An antibody Fv against a Sphingomonas thioredoxin family protein

The Fv covers a surface of this Sphingomonas thioredoxin family protein where a helix runs into a loop of mostly small residues. An exposed tryptophan lies on one flank, and a short strand leading to a pair of arginines lies on the other. All structures and binding effects described here are computed and would have to be checked by experiment.

Target sequence: MVLLSATSAAGEPPAYPTRTVLLFVAGWCAPCRAELQQLPQITAAARPYRVLVVPVDSGRRVEQMLAGVPAVQRWRPQGEGWTRVQADLLSATAGLPYSVALGADGRPCASSRRGLDPARAADLVSRCEASL

Starting Fv: VH: QVQLVQSGAEVKKPGASVKVSCKASGYTSLYSSINWVRQAPGQGLEWMGEIILQIGETYYDEKFQGRVTMTRDTSISTAYMELSRLRSDDTAVYYCARFIFIGDIGVDYWGQGTTVTVSS VL: DIQMTQSPSFLSASVGDRVTITCRASQSIHEQLAWYQQKPEKAPKRLIYKASNLESGVPSRFSGSGSGTEFTLTISSLQPEDFATYYCQQTATSPLTFGQGTKLEIK

The two are predicted to dock like this:
């Protein structure tokens, strides 16, 4: 079985972003709302990693949560990309809240099952950098 | 096809430790989590904790905090659960499992179970 | 932690009966609930995830419903192979607590 490739025929983009914190959210996840209320501070604390917010469900509740999230920070993989995120990244957690840092190679290097705040975001990035 | 194969049955004295292994074979994702669940004789299922194989990070139920350690060896796709300071009420079948609950993927895998008996 | 309470703890029924097992969560888990079947000396088998989604290969006589704090597993016409212990599990947040189980036996 072939894992995700950064390059396939025709120059397809990498499957996962590099130096990125993925912050998974759902409309049913109350702690996720608290994370998003602090998103600017979390984003600043995660530098040089960027922060992308990834909804795992659909519907009115999650769309209302995302309304305050900058468009450039919303990541909504589709089709096979979504299938891979579920199999590769969401399979690593029993529930939410959940965030994962992707290192320079686009691979998971650290995660958090506690809701992020600025201190936890900085710690997450630090642990990822230490594992490299 | 994914299989989870656990180490064999163990008999221990109170105060000892036990370490159960769980080897994942077949296709593995870039990143996977192994959960540990136990079941005492005639009792229900009890979630103990989980470990992310790729990065080694863990989360334990408070009930087991301080006595349980979950580790892994990525070179052989194997997770471990160690329970220390064993008591007779730790006698149980210990399962490893991979759960997928978020999103639309609805497949779970369970190991065959490892019987741990704690007796004097 | 979210407490999960099943009722009944024990149920006696005959082949062909319609059976209902109830699970209550101590706080809302929306639809994040799974149902498991366990036969003696075997690992549990997931039947239903996200309250109402039937696992592949599970017979259609099994169905799940509910949201929030109240959930139901229904077996519409019991078969001999359905006599087992059933567990609910909340899947919203760790620790992923199980109900205490419902043992379903032949009447």
């Amino acid at each position: 079985m072939v894992l995700l490739s950064a390059t396939s025929a025709a120059g397809e983009p990498p499957a996962y972003p590099t130096r990125t914190v993925l912050l998974f959210v759902a409309g049913w996840c109350a702690p996720c709302r608290a994370e998003l209320q602090q998103l600017p501070q979390i984003t600043a604390a995660a530098r040089p990693y960027r922060v992308l917010v990834v909804p795992v469900d659909s519907g009115r509740r999650v769309e209302q949560m995302l309304a305050g999230v900058p468009a450039v920070q919303r990541w909504r993989p589709q089709g096979e990309g979504w299938t891979r995120v579920q199999a590769d990244l969401l399979s690593a957690t029993a529930g939410l809240p959940y965030s994962v840092a992707l290192g320079a190679d686009g691979r998971p290097c650290a995660s958090s099952r506690r809701g992020l705040d600025p201190a936890r975001a900085a710690d997450l990035v630090s642990r990822c950098e230490a594992s490299l | 096809q994914v299989q989870l194969v656990q180490s064999g049955a163990e008999v221990k004295k109170p105060g000892a430790s036990v370490k159960v292994s769980c080897k994942a074979s077949g296709y593995t994702s870039l990143y996977s989590s192994i959960n540990w669940v136990r079941q005492a004789p005639g009792q229900g299922l009890e979630w103990m904790g989980e470990i992310i194989l790729q990065i080694g990070e863990t989360y334990y139920d408070e009930k087991f905090q301080g006595r349980v350690t979950m580790t892994r060896d990525t070179s052989i796709s194997t997770a471990y659960m160690e329970l220390s300071r064993l008591r007779s009420d730790d006698t149980a079948v210990y399962y490893c499992a991979r759960f997928i609950f978020i999103g639309d993927i609805g497949v779970d895998y369970w190991g065959q179970g490892t019987t741990v008996t704690v007796s004097s | 932690d979210i407490q999960m309470t099943q009722s009944p703890s024990f149920l006696s029924a005959s082949v062909g009966d319609r059976v209902t097992i109830t699970c209550r969560a101590s706080q809302s888990i929306h639809e994040q609930l799974a149902w498991y079947q366990q036969k003696p000396e075997k690992a549990p088998k997931r039947l239903i995830y996200k309250a109402s989604n039937l696992e592949s290969g599970v017979p259609s006589r099994f169905s799940g419903s509910g949201s929030g704090t109240e959930f139901t597993l229904t077996i519409s016409s019991l078969q001999p192979e359905d006599f087992a212990t059933y567990y609910c599990q909340q899947t919203a947040t760790s620790p992923l607590t199980f109900g205490q189980g419902t043992k379903l036996e032949i009447k």

The prefixes H: and L: mark the heavy and light chains, each numbered sequentially, and unprefixed residues belong to the target. Initially, CDR-H1 and CDR-H3 meet the helix and loop from Gln86 to Leu96, CDR-H2 follows the stretch from Cys109 to Arg113, and the light chain covers Trp28. Each design is compared with the parent sequence, the best up to that point.

With H:S32Y, predicted affinity rises. The CDR-H1 serine only grazes Ser91 and Ala92, whereas tyrosine rests against Ser91, probably filling space at the end of the helix. Elsewhere, Arg113 gains a hydrogen bond from L:Ser94 and loses its packing with H:Ile52. The substitution enters the parent sequence.

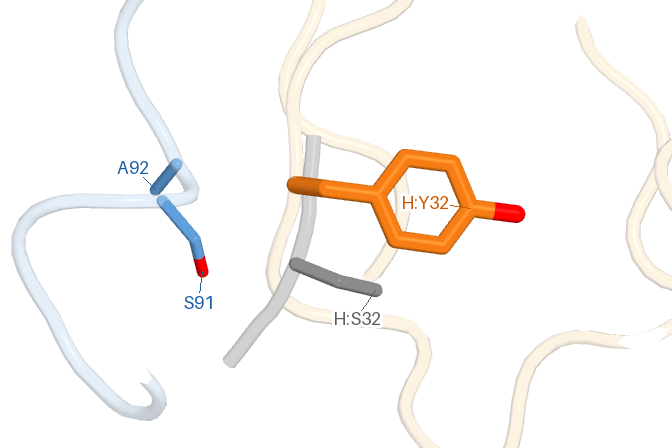
H:S32Y beside Ser91 and Ala92, with the old side chain gray, the new one orange and target residues blue. In every panel, a dashed line is a polar contact in that particular model; the text counts only contacts that most of the models share.

L:A92L, in CDR-L3, makes the modelled interaction far weaker. The alanine lies against Trp28 and shares a backbone hydrogen bond with Leu96. The leucine variant cannot be placed reliably on the target, so crowding beside the tryptophan is only a plausible explanation. Alanine stays.

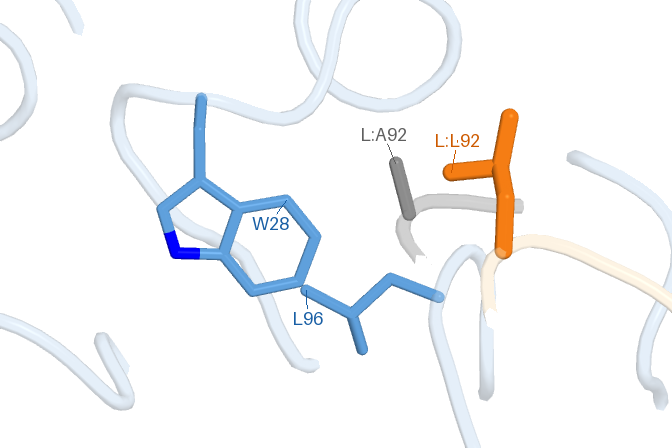
L:A92L with Trp28 and Leu96.

The design H:Y32M/H:I55F is expected to be a stronger binder. In CDR-H2, isoleucine covers Cys109 and Ala110, while phenylalanine spans Pro108 through Ser111. Methionine makes only slight contact with Ser91 and Ala92, and neighbouring H:Tyr31 loses several contacts. The broad ring along the strand seems the likelier source of the gain, but neither change is tested alone. Both are carried forward.

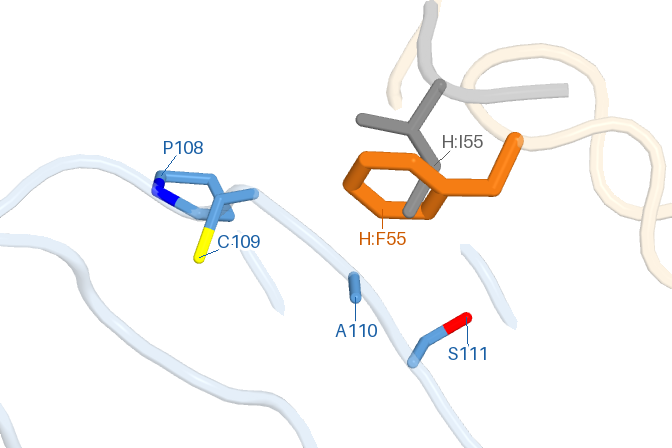
H:I55F along Pro108, Cys109, Ala110 and Ser111.

Predicted affinity falls sharply with H:F55A/H:D104H. Alanine gives up the ring's packing and scarcely reaches Ser111 and Arg127. In CDR-H3, histidine forms a hydrogen bond to Gln86, which the aspartate only brushes. The lost nonpolar surface probably outweighs this bond, and the pair is dropped.

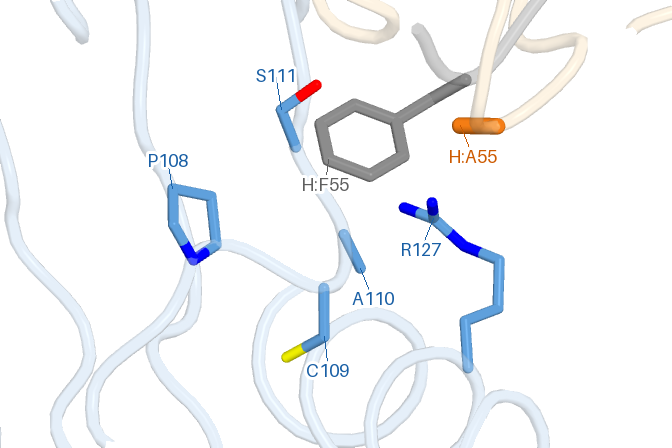
H:F55A with Pro108 through Ser111 and Arg127.

H:M32I/H:F55R weakens the modelled interaction. Isoleucine remains as marginal to Ser91 and Ala92 as methionine. Arginine donates hydrogen bonds to the backbone of Pro108 and Cys109 but packs only against Cys109, suggesting that a flexible polar chain replaces the ring poorly. The parent sequence stands.

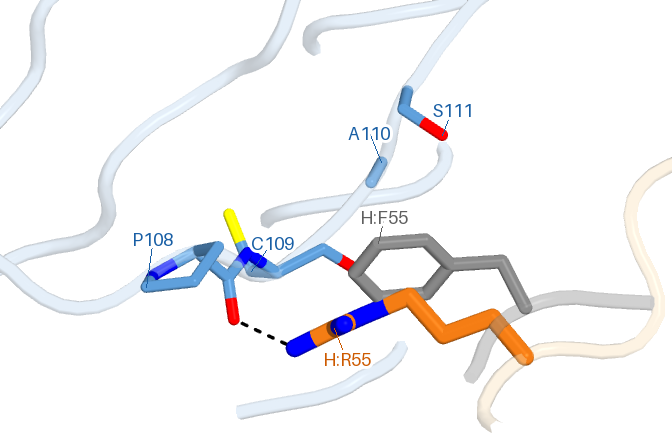
H:F55R beside Pro108 through Ser111.

For H:F55S/H:F99L, predicted affinity falls. Serine trades the ring's broad contact for a hydrogen bond to Ser111, while leucine in CDR-H3 skims Thr93 and Ala94 much as phenylalanine does. Either change could contribute, and neither is kept. Still, all three designs that remove H:Phe55 lose ground, consistent with a preference for aromatic packing there.

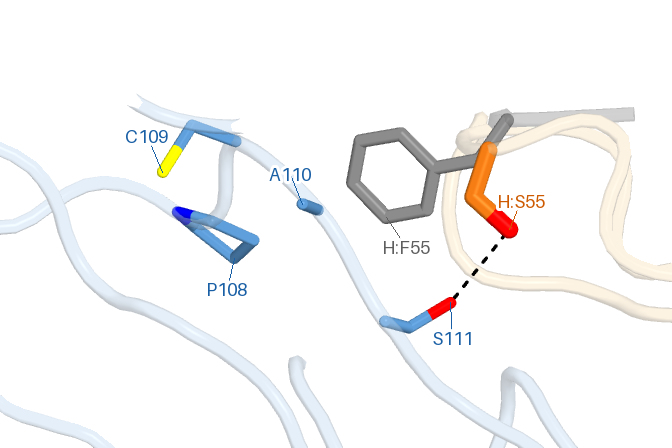
H:F55S beside Pro108 through Ser111.

The modelled interaction gets stronger with H:Y31S. The CDR-H1 tyrosine leans on Asp88 and bonds to Ser91 through its backbone. Serine retains that bond and adds others to Ser91 and the backbone of Asp88 and Ala92. A short hydroxyl side chain may fit the polar groups at the helix end more easily than a bulky ring. It joins the parent sequence.

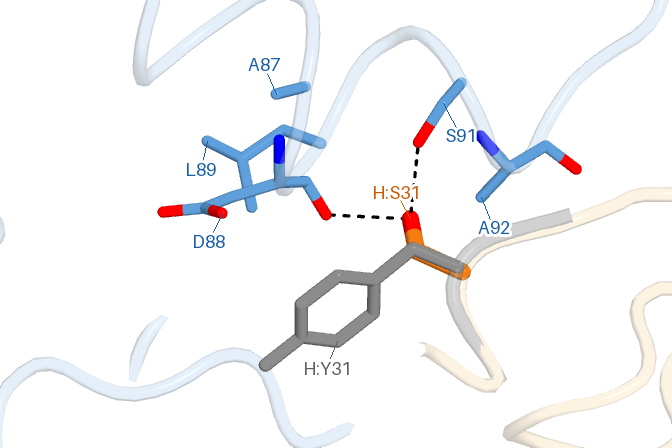
H:Y31S with Ala87, Asp88, Leu89, Ser91 and Ala92.

L:A92S leaves predicted affinity about the same. Alanine's packing against Trp28 gives way to light contact with Trp28 and Leu96. A residue of similar size appears to be tolerated without adding anything, and alanine is retained.

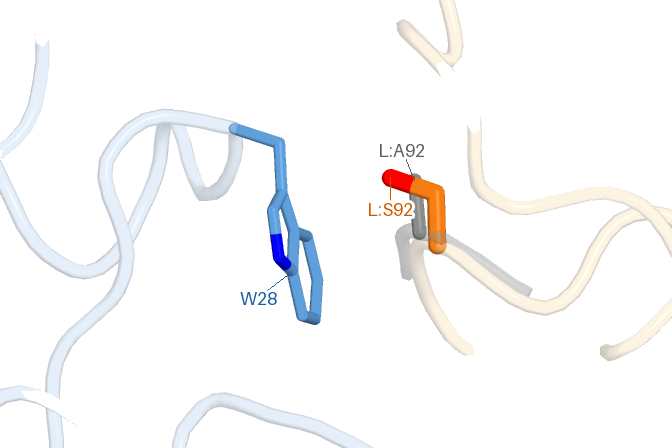
L:A92S next to Trp28.

H:E57T is expected to give a weaker binder. Threonine preserves this CDR-H2 position's hydrogen bond to Ser111 and contact with Ser112, and also reaches Arg113, so the local contacts do not explain the decline. Removing a negative charge near Arg113 and Arg127 may matter, as may the loss of Thr93 packing by H:Ser33 and H:Phe101. Glutamate stays.

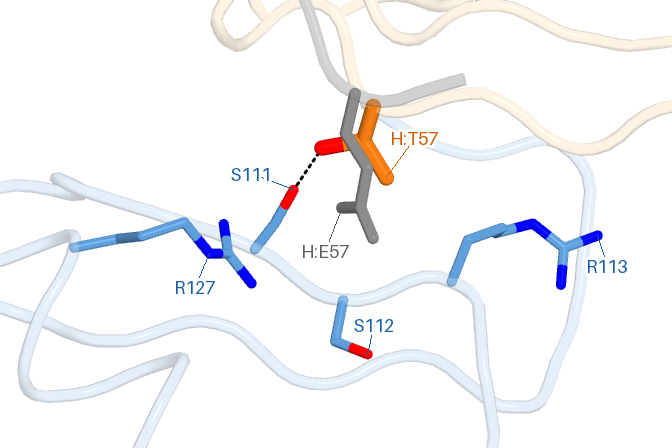
H:E57T with Ser111, Ser112, Arg113 and Arg127.

With H:S29F/H:M32Y/H:G103N, predicted affinity rises. Tyrosine again settles against Ser91, where methionine makes little contact. Position H:29 has no persistent partner before or after, and H:Asn103 lacks even the glycine's faint contact with Gln86. Meanwhile, H:Ser31 exchanges its side-chain hydrogen bonds for a backbone bond to Ala92, and H:Glu50 engages Ala94. The tyrosine offers the most direct explanation, although the other two could affect loop shape. All three pass into the parent sequence.

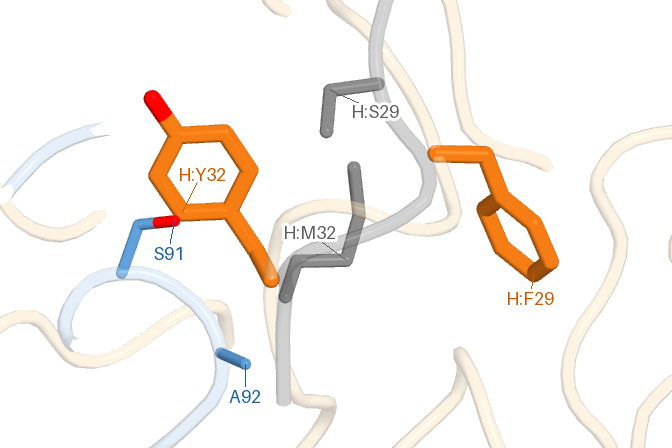
H:M32Y and H:S29F with Ser91 and Ala92.

L:H30Y produces no appreciable change in the modelled interaction. Either ring in CDR-L1 lies against Trp28 and Arg61. Tyrosine adds a hydrogen bond to Arg33, perhaps worth little in competition with water, and is not adopted.

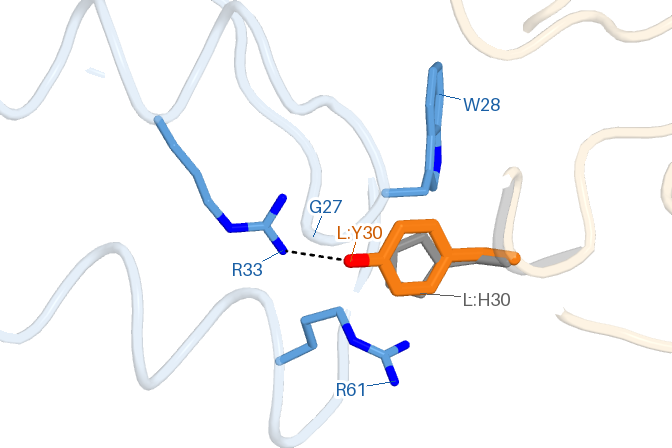
L:H30Y with Gly27, Trp28, Arg33 and Arg61.

L:S94E lowers predicted affinity. The CDR-L3 serine's hydrogen bond to Arg113 becomes a salt bridge with added packing, while H:Glu57 loses its bond to the Ser111 backbone. Since Arg113 already pairs with H:Glu50, another carboxylate may cost more in repulsion and desolvation than it returns. Serine is kept.

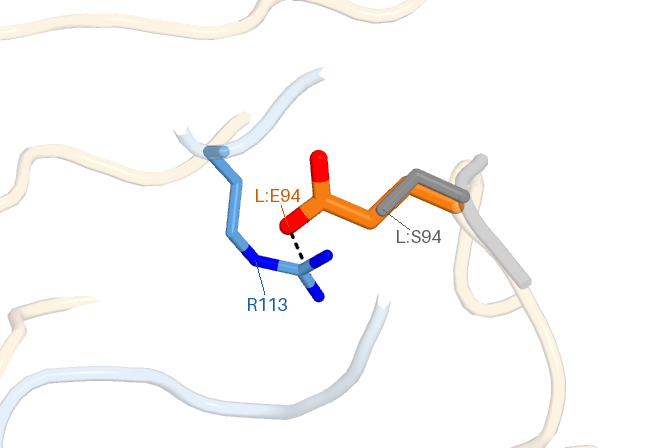
L:S94E beside Arg113.

The L:A92I design is expected to be a much weaker binder. Isoleucine presses against Trp28, which alanine touches only lightly in the current parent sequence, so the contacts alone do not account for the loss. Together with the leucine and serine results, it suggests that this position has room only for a small side chain. Alanine again remains.

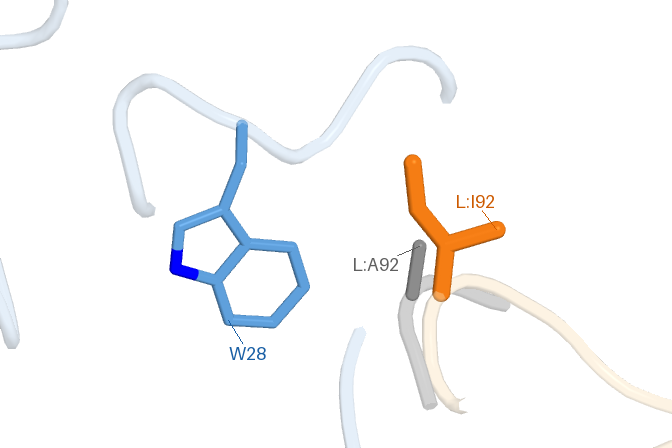
L:A92I next to Trp28.

H:E50R/H:Q54R/H:F99Y greatly weakens the modelled interaction. In the parent sequence, H:Glu50 bonds to the Ala94 backbone and pairs with Arg113, while H:Gln54 grazes Pro108 and H:Phe99 skims Thr93 and Ala94. No dependable binding geometry emerges for the variant, which is set aside. Charge reversal opposite Arg113 is a likely cause, though it cannot be separated from the other changes.

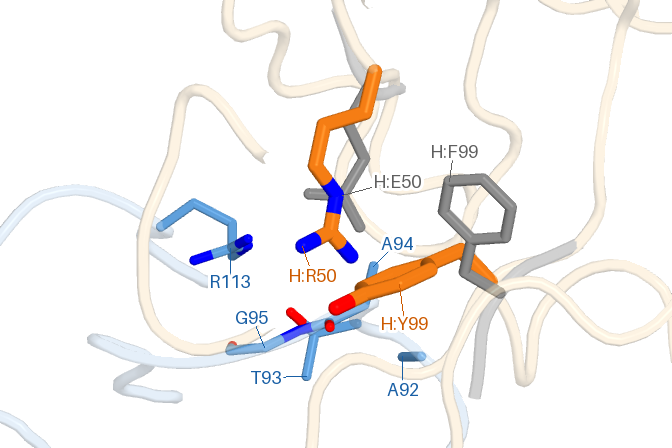
H:E50R and H:F99Y, laid onto the parent's pose, with Ala92 through Gly95 and Arg113.

Predicted affinity is essentially unchanged by H:D104E. Both acids make only glancing contact with Gln86, and the extra methylene finds no new partner. The parent sequence keeps aspartate.

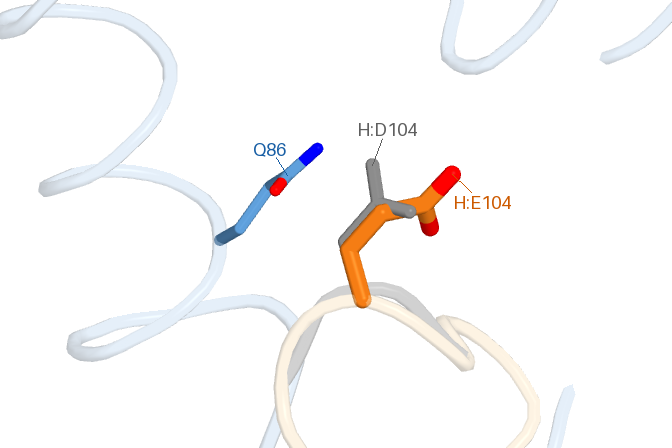
H:D104E beside Gln86.

H:F99H causes a large fall in predicted affinity. Phenylalanine only skirts Thr93 and Ala94, and histidine retains a faint contact with Ala94. Farther away, H:Glu57 shifts, losing its Arg127 salt bridge and Ser111 backbone bond, and H:Tyr59 loses its bond to the Arg113 backbone. The nonpolar ring may therefore support the arrangement of the binding loops, and it is retained.

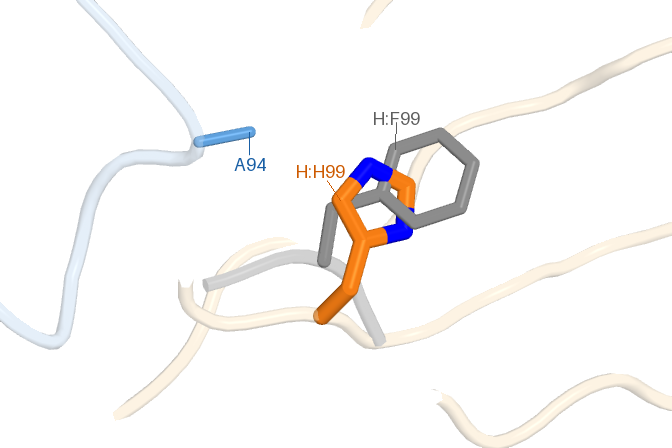
H:F99H next to Ala94.

With H:I52H/H:E57H/H:I105G, the modelled interaction gets far weaker. The substitutions replace an isoleucine lying against Thr93 and Arg113, the glutamate that holds Ser111 and Arg127, and an isoleucine covering Gln86 and Ser91. The variant's placement is too uncertain to assign new contacts or single out a cause, and none of the changes is kept.

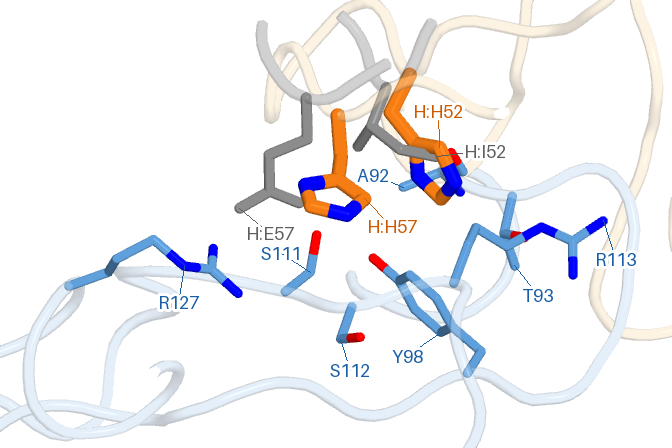
H:E57H and H:I52H, laid onto the parent's pose, with Ala92, Thr93, Tyr98, Ser111 through Arg113 and Arg127.

The best design overall carries H:S29F/H:Y31S/H:S32Y/H:I55F/H:G103N with an unchanged light chain. Its interface is modelled with confidence, and it is expected to be a much stronger binder than the starting Fv.

Final Fv: VH: QVQLVQSGAEVKKPGASVKVSCKASGYTFLSYSINWVRQAPGQGLEWMGEIILQFGETYYDEKFQGRVTMTRDTSISTAYMELSRLRSDDTAVYYCARFIFINDIGVDYWGQGTTVTVSS VL: DIQMTQSPSFLSASVGDRVTITCRASQSIHEQLAWYQQKPEKAPKRLIYKASNLESGVPSRFSGSGSGTEFTLTISSLQPEDFATYYCQQTATSPLTFGQGTKLEIK

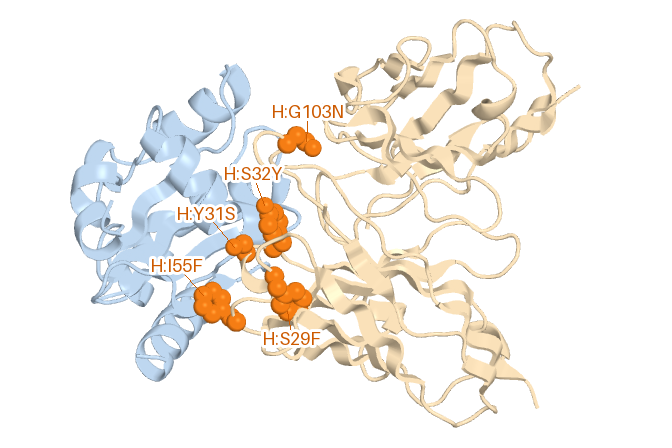
The final complex, with the target pale blue, the Fv pale orange and side chains that differ from the start as orange spheres.

On this target, the predictions favor phenylalanine at H:55 along Pro108 to Ser111, and serine at H:31 with tyrosine at H:32 by the helix end, although methionine also serves at H:32. They favor keeping the glutamates at H:50 and H:57 opposite Arg113 and Arg127, and phenylalanine at H:99 despite its slight direct contact. Nonpolar H:Ile52, H:Phe101, H:Ile102 and H:Ile105 cover the central helix and loop in the model, though none is tested alone. Beside Trp28, either histidine or tyrosine suits L:30, while L:92 should stay small. The changes to avoid, as predicted, are bulk at L:92, another acid at L:94, histidine at H:99 and loss of the acid at H:57, and, on the less direct evidence of combined substitutions, small or polar residues at H:55 and positive charge at H:50.